Antibody Fv variants against holo-[acyl-carrier-protein] synthase

The target was bacterial holo-[acyl-carrier-protein] synthase: MIYGTGVDIIEIKRIQNSLTKFSPRFEEKVFTDNEIRYCQSQADPVKHFAARFAVKEAVSKSLGTGISKEVGLKDIEVVNQDSGKPLVVMNGQGKKLFEKLNLKCIHISISHDKHYAIAQAIAEQ

The starting heavy chain (HC) and light chain (LC), each numbered sequentially, were: VH: EVQLVQSGAEVKKPGSSVKVSCKASGGIFRGQTISWVRQAPGQGLEWMGVIGPGFGLKNYAQKFQGRVTITADESTSTAYMELSSLRSEDTAVYYCARALRLVTTIVYWGQGTLVTVSS VL: NFMLTQPHSVSESPGKTVTISCTRSSGSIDDQYVQWYQQRPGSAPTTVIYENKKRPSGVPDRFSGSIDSSSNSASLTISGLKTEDEADYYCQSWDYSDMVVVFGGGTKLTVL

Co-folded model of the target and the binder:
Amino acid sequence: MIYGTGVDIIEIKRIQNSLTKFSPRFEEKVFTDNEIRYCQSQADPVKHFAARFAVKEAVSKSLGTGISKEVGLKDIEVVNQDSGKPLVVMNGQGKKLFEKLNLKCIHISISHDKHYAIAQAIAEQ
Amino acid sequence: EVQLVQSGAEVKKPGSSVKVSCKASGGIFRGQTISWVRQAPGQGLEWMGVIGPGFGLKNYAQKFQGRVTITADESTSTAYMELSSLRSEDTAVYYCARALRLVTTIVYWGQGTLVTVSS
Amino acid sequence: NFMLTQPHSVSESPGKTVTISCTRSSGSIDDQYVQWYQQRPGSAPTTVIYENKKRPSGVPDRFSGSIDSSSNSASLTISGLKTEDEADYYCQSWDYSDMVVVFGGGTKLTVL
Repeated sequence: MIYGTGVDIIEIKRIQNSLTKFSPRFEEKVFTDNEIRYCQSQADPVKHFAARFAVKEAVSKSLGTGISKEVGLKDIEVVNQDSGKPLVVMNGQGKKLFEKLNLKCIHISISHDKHYAIAQAIAEQ
Repeated sequence: EVQLVQSGAEVKKPGSSVKVSCKASGGIFRGQTISWVRQAPGQGLEWMGVIGPGFGLKNYAQKFQGRVTITADESTSTAYMELSSLRSEDTAVYYCARALRLVTTIVYWGQGTLVTVSS
Repeated sequence: NFMLTQPHSVSESPGKTVTISCTRSSGSIDDQYVQWYQQRPGSAPTTVIYENKKRPSGVPDRFSGSIDSSSNSASLTISGLKTEDEADYYCQSWDYSDMVVVFGGGTKLTVL
């Protein structure tokens, strides 16, 4: 059963500006250490940071909360499989909410062009 | 595993240009931020500028604006610093340095390249 | 942009402890991480402290970094001084308003 859905679109240049202007506070506030290492290992790191930001927003919308004390930006972790497929892992307070809602999993999809990243999330019960 | 290997020493005449290379290894080059730092004999460290290709980052210290050009060749994982209109006071050791986190935490240093400007 | 001010020189005897200060002229020392570099004559700088207080692999734990928000400064402390610690020491931070790297003027440590 679908509990909720969320979508978010983000301008990649906005993330680029935040990463260069407000480093390291921006990335430490938004991303896990694992996410930072992964993005910085990629040929286009800003695109990968933007995609993860969009996922975090989309997931929070799919839960009906937005980013809140129940689910923070770092509670929503994007992990890549060996195939490159992105998955969501819920940590901290976000994991408690995930369990409270009896969710089975959260499905995500990501797309991007030169200027935008978009993420979709489907919370499944 | 991170290494920064610079080109060899150069002797230049006043009014000419020098281009120093810095080959980076250990990771994807576009995910790196490379700064250039110089040190005149008996002097402190002086930052010249930075390039971060994957971040769209390029910035120069005001002192060098108009004389310095920092570029990167991603196919060879090499950053370059070119300084034009050389003067005797540009005699220095030129270092490239890599940040651990974007631009804020310089941790890894190249071996340095001595540039001597004399007539 | 801001400046980082260090003493020109410090000296101390082997076995003793020395503290090298790095004072930020404007804005908060807490805004950005501070790094510390050691440079021996004729050599490239090497990192002894990054992100205020972290040590790279191979740097002895007698090197420590600290931040004092009230005096708007960072400090490098070297305990159990050895003659091999004789070098120039530089602090470094980032000025995000102008997007530039800022170095301190350097401190010559003499171990007598």

All structures and binding effects described here were computed, and none was measured.

The first step changed HC Gly31, which lay at the edge of contact with target Gln40, Gln42 and Pro45, to Trp. Predicted affinity was lower, and the starting design remained the current lead. The variant could not be placed reliably on the target, but an indole probably needed more room than the glycine site offered.

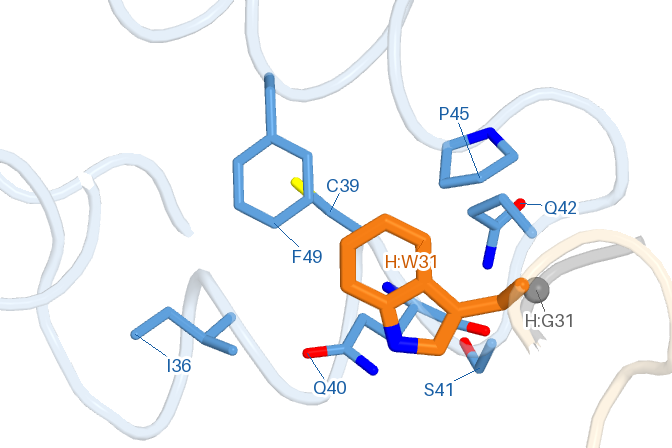
HC Gly31 to Trp, overlaid on the earlier pose near target Gln40, Gln42 and Pro45, with the old residue gray, the new one orange and the target blue. Throughout, dashed lines are the polar contacts of just the one model drawn; only those that persist from model to model count as bonds in the text.

The second step combined HC Gly54 to Glu, HC Leu57 to Ile and HC Arg101 to Glu. On the target, the glycine had grazed Asp44, Pro45 and Val46, the leucine had rested against Thr20, and the arginine had formed salt bridges with Glu28 and Asp33. The result was a predicted loss, with no dependable pose. Both new carboxylates may have been repelled by nearby target acids, although no substitution was tested separately.

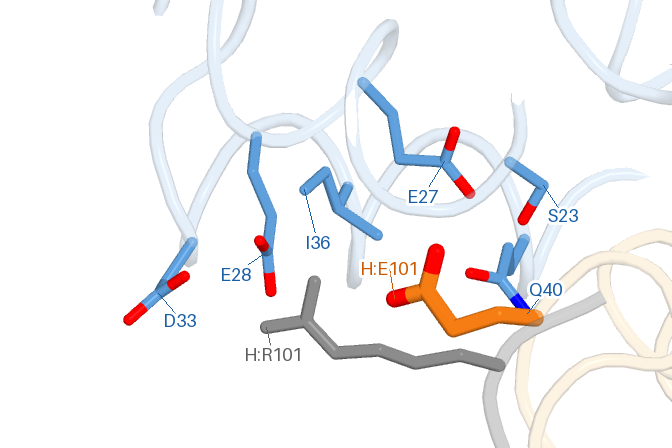
HC Arg101 to Glu, overlaid on the earlier pose beside target Glu27, Glu28 and Asp33.

Next came HC Leu57 to Phe, HC Leu100 to Val and HC Leu102 to Phe. The first leucine had contacted target Thr20, the second had skimmed target Gln40, and the third had lain against target Leu19, Ser23 and Glu27. Together, the substitutions were expected to reduce affinity. The binding geometry was uncertain, so crowding of the target helices by the added rings was only one possible cause.

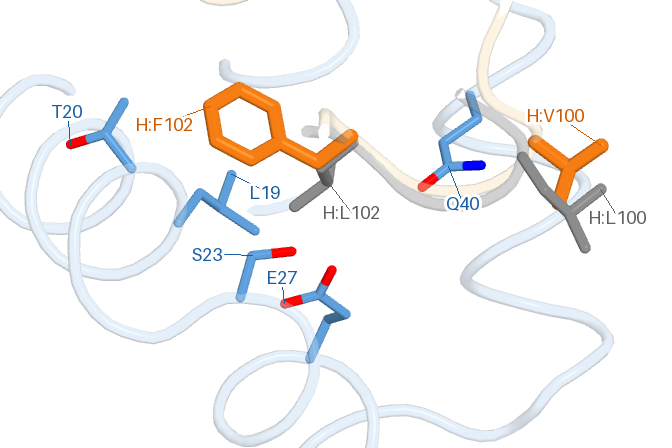
HC Leu102 to Phe and HC Leu100 to Val, with target Leu19, Ser23, Glu27 and Gln40.

HC Phe55 to Gln altered a CDR-H2 residue whose ring had covered target Pro45 and Val46. Predicted affinity fell, and the new contacts could not be assigned with confidence. A flexible, polar amide was probably a poor replacement for a flat ring on this nonpolar patch.

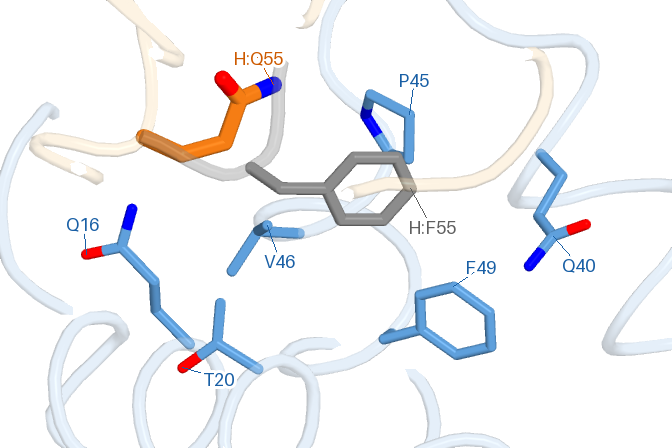
HC Phe55 to Gln, with target Pro45, Val46 and Phe49.

The fifth step joined HC Arg30 to Tyr, HC Gly54 to Leu and HC Phe55 to Ser. The arginine had leaned on target Ala43 and hydrogen-bonded to its backbone, while the other two residues had faced target Pro45 and Val46. This combination gave a predicted loss and no trustworthy pose. Removal of the ring was a plausible contributor, given the preceding step, but its share could not be separated.

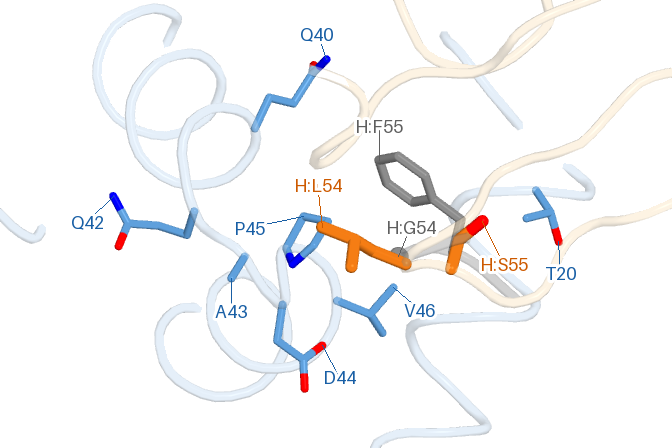
HC Phe55 to Ser and HC Gly54 to Leu, overlaid on the earlier pose near target Asp44, Pro45 and Val46.

HC Phe55 to Tyr added a hydroxyl to the ring that sat against target Pro45 and Val46. It was expected to enhance affinity, and the variant became the current lead. The tyrosine stayed on target Pro45 and made a hydrogen bond from its backbone to target Gln16. Because that bond did not involve the hydroxyl, the benefit may have come from a small shift in how the ring and loop were seated.

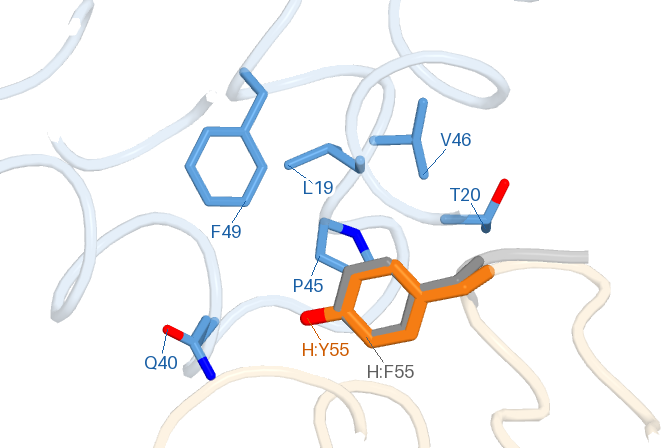
HC Phe55 to Tyr, with target Leu19, Pro45 and Val46.

HC Tyr55 to His then replaced the residue that engaged target Gln16 and Pro45. Predicted affinity was far lower than for the current lead, and no reliable pose emerged. Aromatic character alone seemed insufficient, perhaps because the smaller, more polar imidazole covered the nonpolar surface poorly.

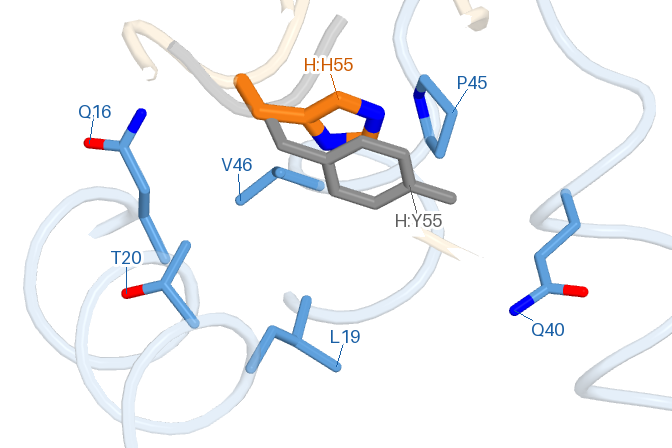
HC Tyr55 to His, with target Gln16, Pro45 and Val46.

In CDR-L3, LC Tyr96 to Ser shortened a side chain that had only brushed target Lys21. There was a predicted gain, and the serine joined HC Tyr55 in the current lead. It made similarly faint contact with target Lys21, so the local contacts did not explain the improvement.

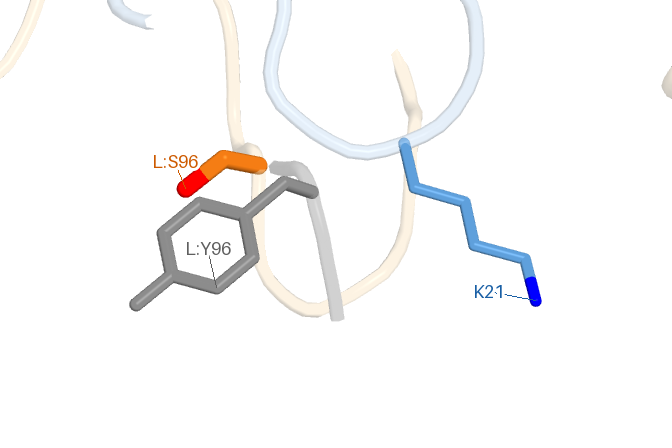
LC Tyr96 to Ser, with target Lys21.

The ninth step was HC Tyr55 to Lys. In the current lead, the tyrosine nestled against target Leu19, Pro45 and Val46. A large predicted loss followed, and the variant's placement was unresolved. Lysine probably fitted badly because it brought a charge to hydrophobic neighbors and lacked a broad face to lay against them.

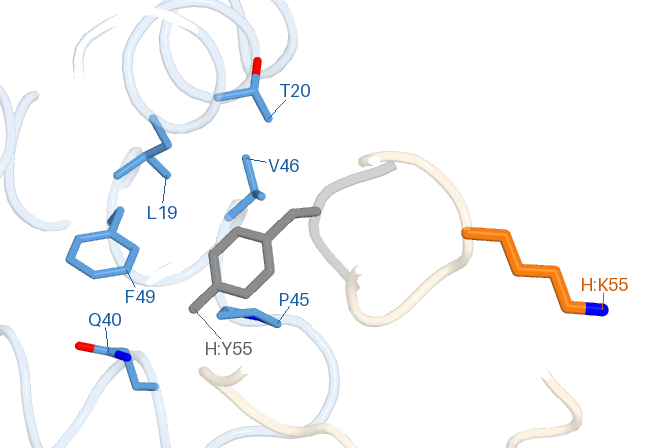
HC Tyr55 to Lys, overlaid on the earlier pose near target Leu19, Pro45 and Val46.

LC Asp30 to Ser changed a CDR-L1 residue whose backbone had hydrogen-bonded to target Arg25. Predicted affinity was essentially unchanged, and the substitution was not kept. The serine had no persistent target contact, while HC Arg101 gained packing against target Glu28. Either the lost bond mattered little or the two changes offset each other.

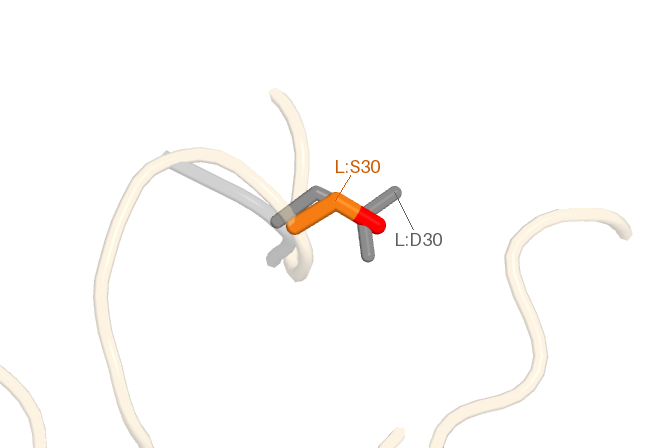
LC Asp30 to Ser, with no target residue near enough to be drawn.

HC Leu57 to Phe, earlier part of a combination, was then made alone at the contact with target Thr20. It was expected to reduce affinity, so the leucine stayed. The phenylalanine still met target Thr20 but found no additional partner. The contacts gave no clear reason, though a rigid ring may have fitted this small site less comfortably.

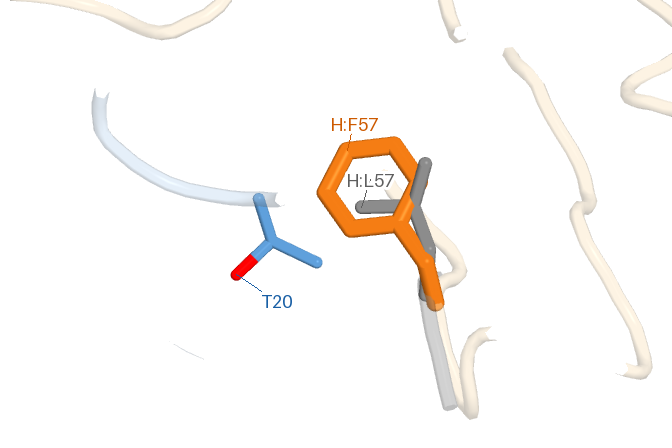
HC Leu57 to Phe, with target Thr20.

The twelfth step grouped HC Arg30 to Ala, HC Tyr55 to Glu and LC Asp31 to Asn. The arginine had hydrogen-bonded to the backbone of target Ala43, the tyrosine had covered target Leu19, Pro45 and Val46, and the aspartate's backbone had bonded to target Arg25. Predicted affinity dropped sharply, leaving no credible pose. A carboxylate on the nonpolar patch was a likely cause, in line with the other polar replacements there, but the accompanying substitutions could also have contributed.

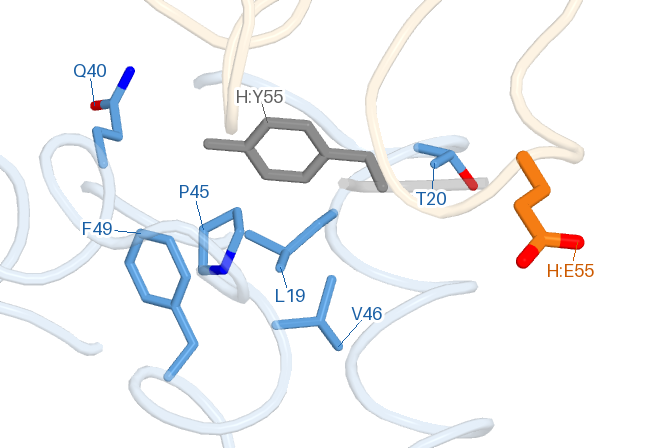
HC Tyr55 to Glu, overlaid on the earlier pose near target Leu19, Pro45 and Val46.

In CDR-H3, HC Thr104 to Asp exchanged a residue that had rested on target Pro24. The predicted loss was large, and the new contacts remained uncertain. Aspartate lacked the threonine's methyl group and added negative charge near a helix carrying target Glu27 and Glu28, either of which could have been costly.

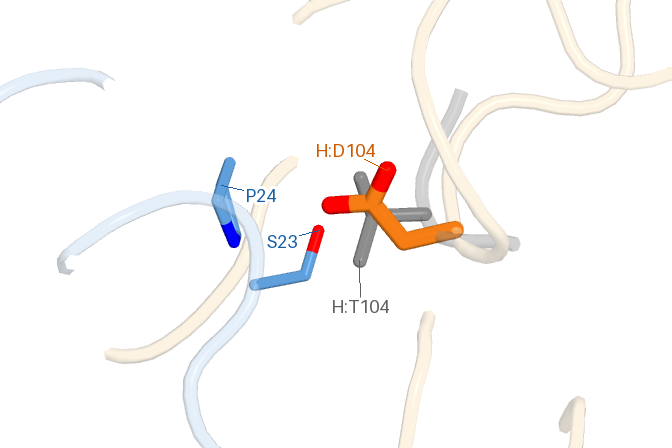
HC Thr104 to Asp, with target Ser23 and Pro24.

The same loop then received HC Ala99 to His, HC Leu102 to Val and HC Val103 to Pro. Of the old residues, only the leucine had made steady contact, with target Leu19 and Ser23. Predicted affinity was far higher, and all three substitutions entered the current lead. HC Val102 hydrogen-bonded through its backbone to target Ser23, HC Pro103 lightly met target Leu19, Thr20 and Ser23, and HC His99 made no lasting target contact.

Elsewhere, HC Arg101 traded its salt bridge with target Asp33 for one with target Glu27 and settled against target Pro24 and Glu28. HC Arg30 lost its hydrogen bond to target Ala43, and HC Tyr55 lost its packing against target Leu19. Proline and a beta-branched valine may have restrained the loop in a shape that suited the target surface, but no single substitution could be credited.

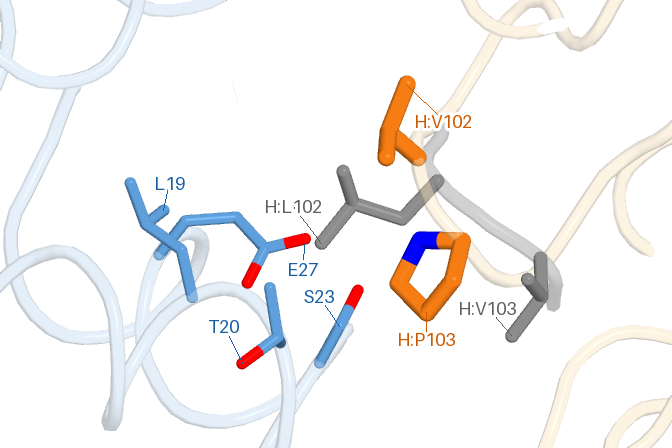
HC Leu102 to Val and HC Val103 to Pro, with target Leu19, Thr20, Ser23 and Glu27.

HC Arg101 to His replaced the side chain that lay along target Pro24 and Glu28 and formed salt bridges with target Glu27 and Glu28. It was expected to reduce affinity greatly and was not carried forward. The histidine hydrogen-bonded to target Gln40 but retained none of the arginine's contacts. Shorter and mostly neutral, it probably could neither reach the glutamates nor complement their charge.

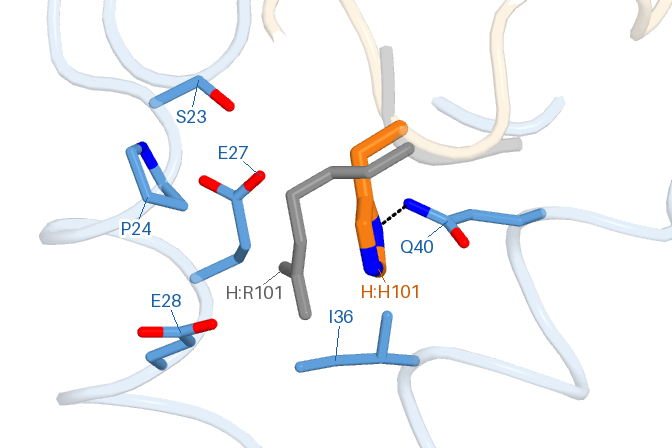
HC Arg101 to His, with target Pro24, Glu27, Glu28 and Gln40.

The best design overall carried HC Tyr55, His99, Val102 and Pro103 together with LC Ser96. Its interface was modelled with confidence, and its predicted affinity was far higher than that of the start.

Its sequences were: VH: EVQLVQSGAEVKKPGSSVKVSCKASGGIFRGQTISWVRQAPGQGLEWMGVIGPGYGLKNYAQKFQGRVTITADESTSTAYMELSSLRSEDTAVYYCARHLRVPTTIVYWGQGTLVTVSS VL: NFMLTQPHSVSESPGKTVTISCTRSSGSIDDQYVQWYQQRPGSAPTTVIYENKKRPSGVPDRFSGSIDSSSNSASLTISGLKTEDEADYYCQSWDSSDMVVVFGGGTKLTVL

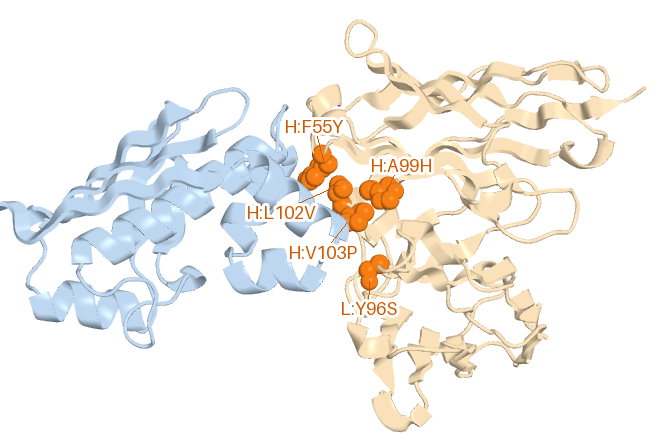
The final complex, with the target pale blue, the binder pale orange and side chains that differ from the start as orange spheres.

Overall, the predictions favored a large aromatic ring at HC position 55 over target Pro45 and Val46, with tyrosine the best tried, and a long, positive arginine at HC position 101 against target Glu27 and Glu28. They also favored HC His99, Val102 and Pro103 as a set, threonine over aspartate at HC position 104, leucine over phenylalanine at HC position 57, and serine over tyrosine at LC position 96.

In the final model, HC Gly31 bonded backbone to backbone with target Ala43, and the backbone of HC Leu100 bonded to target Gln40. LC Asp31 paired with target Arg25, LC Gln32 and Tyr33 hydrogen-bonded to target Ser23 and Glu28 respectively, and LC Met99 rested on target Thr20, although these LC positions were never tested individually. The predictions argued against bulk at HC position 31, smaller polar or charged side chains on the target's nonpolar patch, and acidic CDR-H3 residues near the target's glutamates.